Student: The target is a bacterial GrpB family protein: MKSVREIQLTPYNIAWEKEFSKEAATLTTIMSAQVLEVHHIGSTAVPGLSAKPIIDLLIEVKDIKKVDTYNQRMEQLGYEAKGENSIKGRRYFQKGGNERTHHVHIYEKGHPEINRHIWFRDYLRTHPDTAKEYETLKIELAHRYRFEPEKYVENKTNFIHKIDGLALKWRKGSSNKNRKDDLR

The starting minibinder is: VTNSEMARAIFEVLEEHGDDYDDPNELFEALVDRAIERLGVEGDPEAREFLEMLARAALDDPY

Tutor: All structures and outcomes here are predictions, with no experimental testing behind them.

Student: What happens in the first round, with the binder change A57→Q?

Tutor: It gives a better predicted binder and becomes the reference, the design to beat. In helix 3, alanine rests against target V153 alone, while glutamine lightly touches V153, K156, T157 and I160. Its longer reach along this target helix may explain the gain.

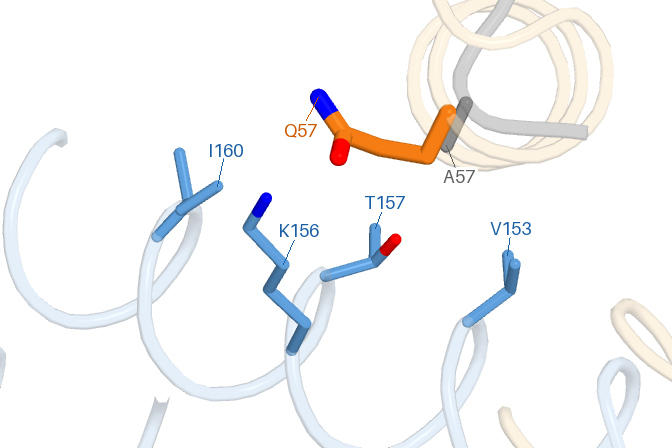
A57→Q beside target V153, K156, T157 and I160, with the old side chain gray, the new one orange and target residues blue. Each close-up shows one of several predicted models, with close polar atoms joined by dashes; some don't hold up in repeat predictions, and the text doesn't count them.

Student: What about F11→I in helix 1?

Tutor: Predicted binding is about the same, so F11 stays. Phenylalanine lies against target P149, E150 and V153, and isoleucine keeps the first two. Although a few contacts shift elsewhere, a smaller hydrophobic group seems adequate here.

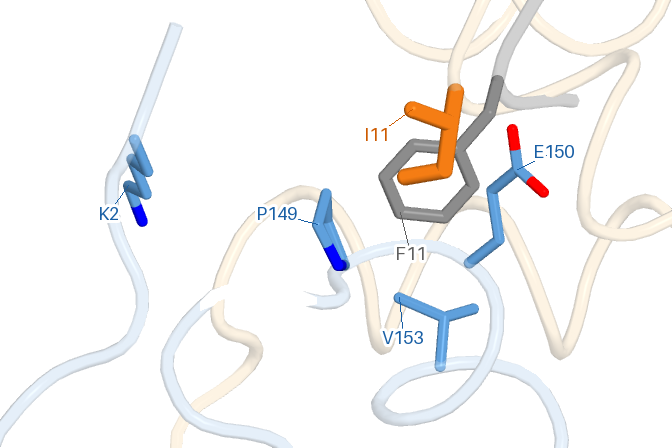
F11→I with target K2, P149, E150 and V153.

Student: And R8→P, in the same helix?

Tutor: That comes out behind in the prediction. Arginine grazes target E150, whereas proline has no lasting contact. Binder Y63 gains a hydrogen bond to target H117, but binder S4 loses one to target E154. Proline lacks a backbone NH and may distort the helix.

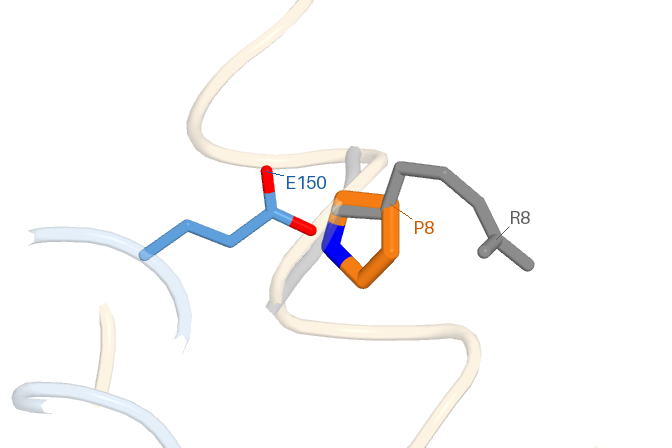
R8→P near target E150.

Student: How does D33→E fare?

Tutor: It draws level in the prediction and is not kept. Neither acid at this helix 2 position holds a contact with the target, so the extra length probably matters little.

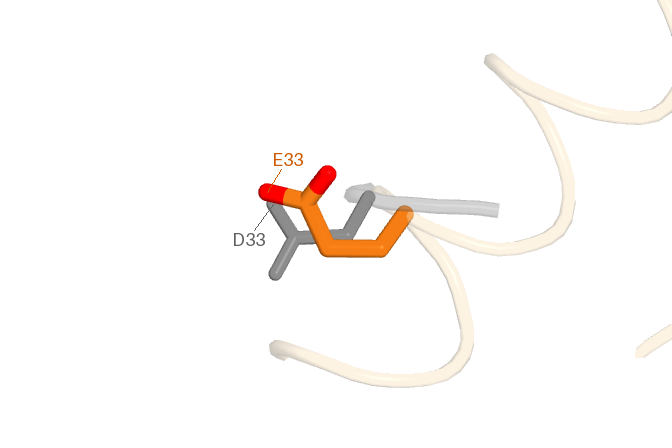
D33→E, with no target residue near enough to draw.

Student: What does A7→L do?

Tutor: It is predicted to weaken binding greatly. Alanine in helix 1 sits against target E154, and with leucine the binder cannot be placed reliably. The branched side chain may be too large for the space, though there are no dependable new contacts to confirm that.

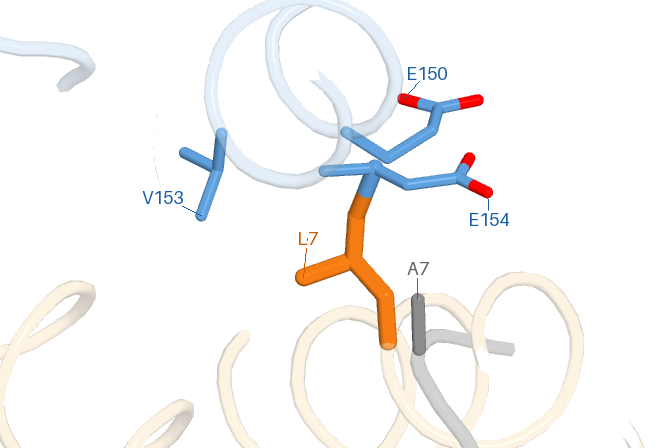
A7→L with target E150, V153 and E154.

Student: And E49→T in helix 3?

Tutor: The prediction hardly moves, and the reference stands. Glutamate and threonine both just brush target H161, suggesting that this design depends little on that position.

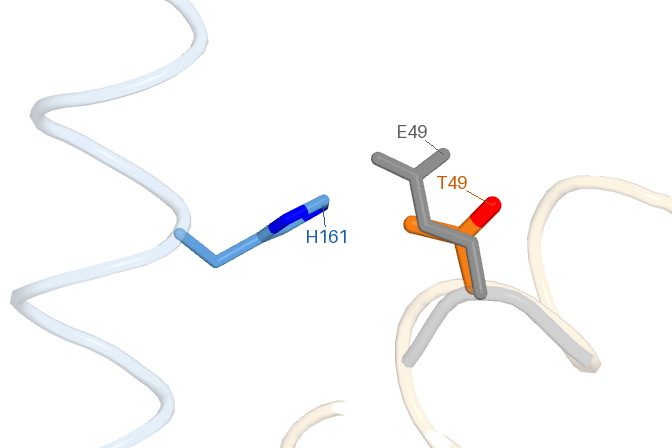
E49→T beside target H161.

Student: How about A7→G?

Tutor: This is a far poorer predicted binder. Alanine's packing against target E154 disappears, and glycine only skims target E150. Removing the methyl group probably costs a close fit, and glycine's flexibility may also loosen helix 1.

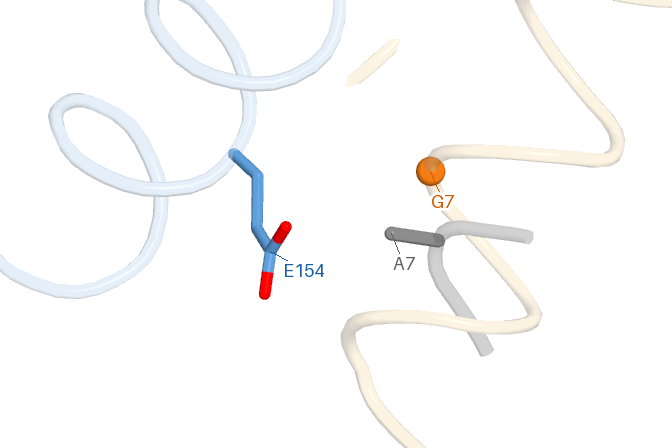
A7→G next to target E154.

Student: What comes of L54→M in helix 3?

Tutor: It falls far behind in the prediction. Both side chains press against target V153 and T157, and binder Q57 even gains a hydrogen bond to target K156, so the contacts don't explain the loss. Perhaps branched leucine fits better than flexible methionine.

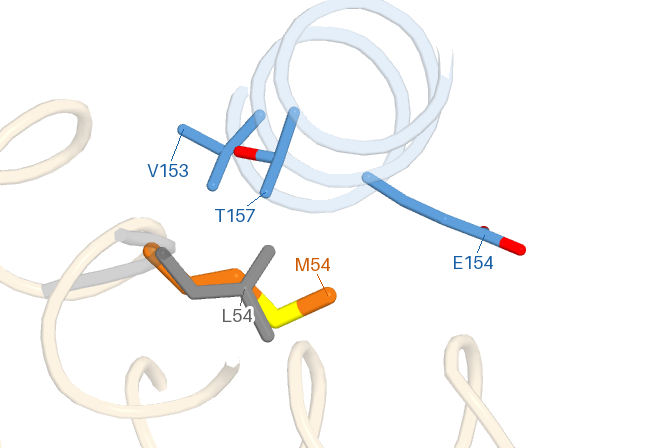
L54→M with target V153, E154 and T157.

Student: And D60→F, further along that helix?

Tutor: The change is predicted to strengthen binding, and it joins Q57 in the reference. Aspartate has no steady partner on the target, while phenylalanine settles against S86 in a target loop. The ring plausibly adds useful packing, though a new salt bridge between binder E49 and target R116 may contribute.

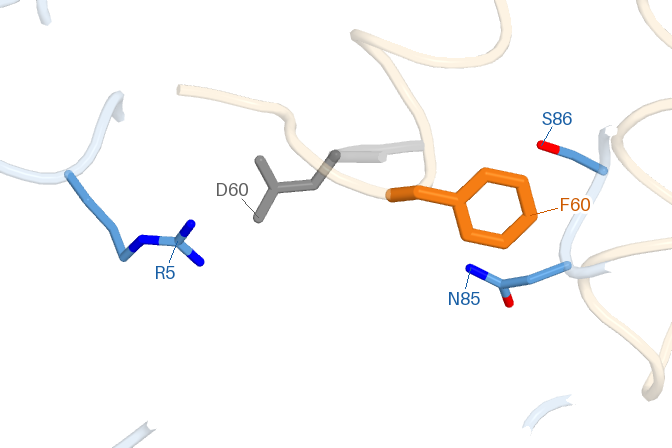
D60→F with target R5, N85 and S86.

Student: What about P62→E, in the binder's terminal loop?

Tutor: It comes out ahead in the prediction and is carried forward too. Proline has no persistent target contact in the reference, whereas glutamate hydrogen-bonds to target N85 and forms a salt bridge with R90. Binder Y63 also gains a hydrogen bond to target R116 and a backbone one to K156, while binder E49 loses its bridge to R116. Pairing an acid with arginine may help anchor the tail.

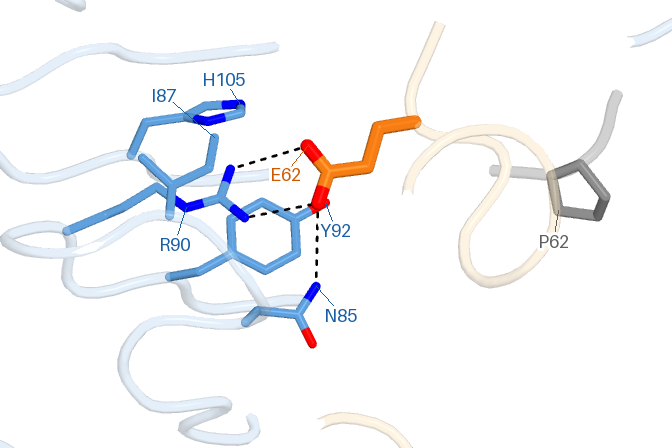
P62→E with target N85, I87, R90, Y92 and H105, the old binder overlaid on the new pose.

Student: How does F50→R in helix 3 compare?

Tutor: It makes a poorer predicted binder, so F50 remains. The ring spans target T157, N158 and H161. Arginine hydrogen-bonds to N158 and H161 but packs only against H161. Those bonds apparently fail to replace the broad aromatic contact.

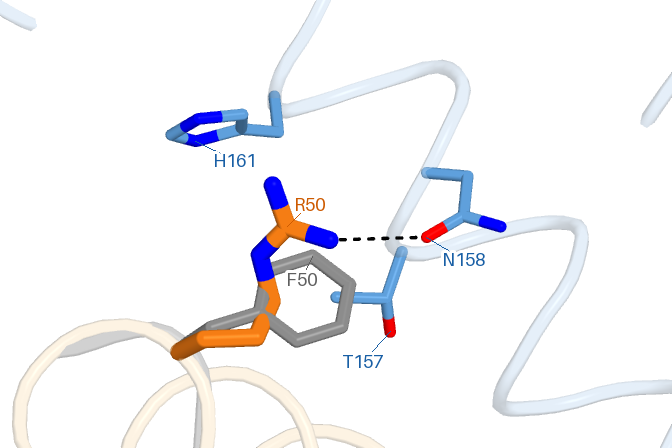
F50→R with target T157, N158 and H161.

Student: What happens with A7→K?

Tutor: Predicted binding weakens sharply. Where alanine fits against target E154, lysine leaves the binder without a trustworthy placement, despite having the opposite charge to that glutamate. Together with leucine and glycine, this suggests that the site needs a small side chain, and that having none is costly too.

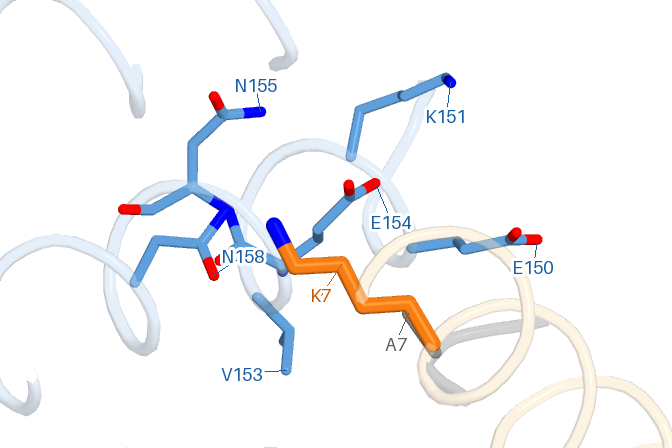
A7→K overlaid on the earlier design's pose, with target E150, K151, V153, E154, N155 and N158.

Student: And D33→E, now on the current reference?

Tutor: Again the prediction is essentially unchanged, and D33 stays. Even with the altered tail, neither side chain engages the target.

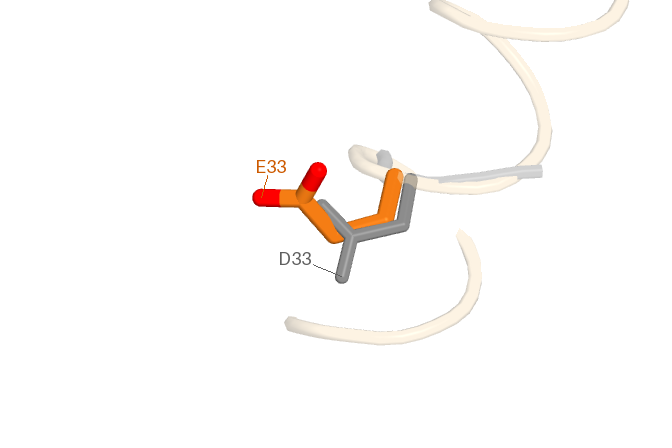
D33→E, with no target residue within drawing distance.

Student: What does D61→W do in the terminal loop?

Tutor: The design comes out behind in the prediction. Aspartate forms a salt bridge with target K156, which tryptophan trades for packing against target V4. Binder R8 also loses its packing against target E150. The charge pair seems more useful here than added bulk.

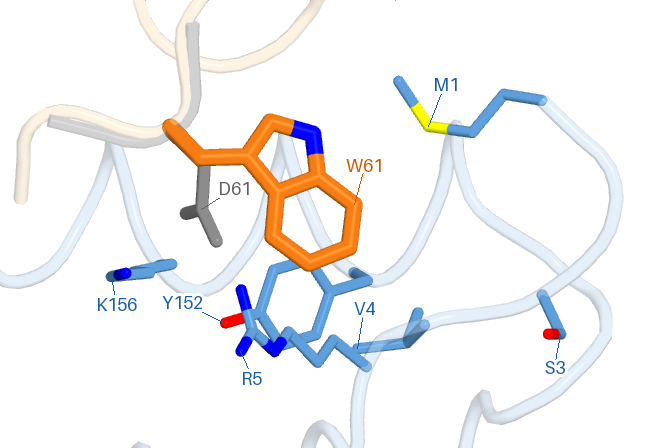
D61→W with target M1, S3, V4, R5, Y152 and K156.

Student: How about Q57→E?

Tutor: It is about as good a predicted binder as the reference, which keeps Q57. Both residues nestle against target V153 and K156, and glutamate adds a salt bridge to K156 without evident benefit. Since glutamine improves on alanine and glutamate matches it, reach may matter more than charge.

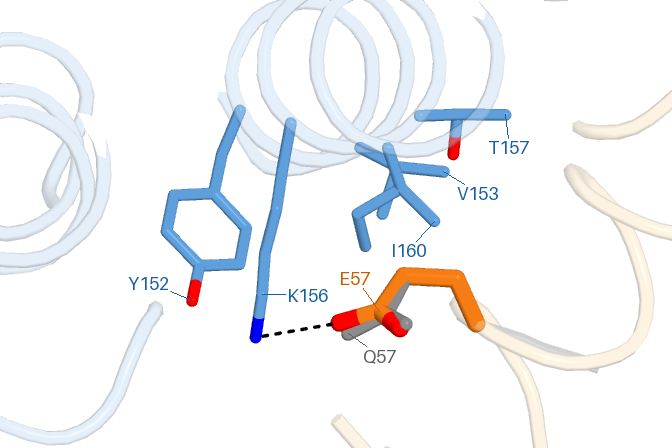
Q57→E with target Y152, V153, K156, T157 and I160.

Student: Which design is best overall?

Tutor: The one carrying A57→Q + D60→F + P62→E, a far better predicted binder than the start, with a confidently modelled interface: VTNSEMARAIFEVLEEHGDDYDDPNELFEALVDRAIERLGVEGDPEAREFLEMLARQALFDEY

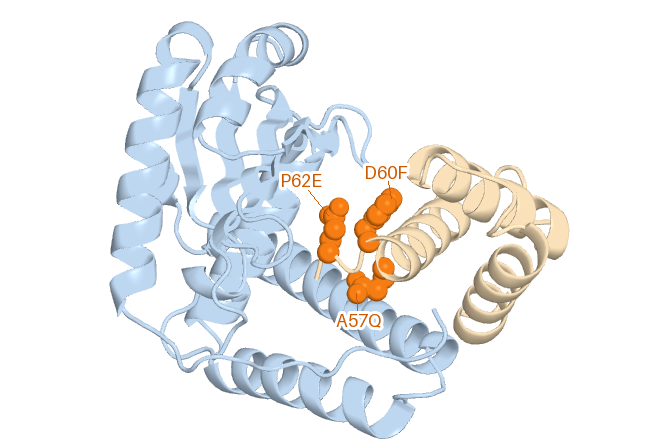
The final complex, with the target pale blue, the binder pale orange and the side chains from A57→Q + D60→F + P62→E as orange spheres.

Student: So what does this target want from a binder?

Tutor: The predictions favor close packing along the target's helical stretch from P149 to H161. On the binder, that means alanine at 7 against target E154, leucine at 54 against V153 and T157, and phenylalanine at 50 across T157, N158 and H161. Binder position 11 accepts either hydrophobic residue tried, and 57 suits a longer polar side chain. Binder N3, S4, M53 and R56 also make contacts, but no round probes their importance.

Near the binder's end, the predictions favor an aromatic ring at 60 against target S86, and acids at 61 and 62 facing target K156 and R90. They argue against glycine or larger residues in place of A7, proline at 8, arginine at 50, methionine at 54 and tryptophan at 61.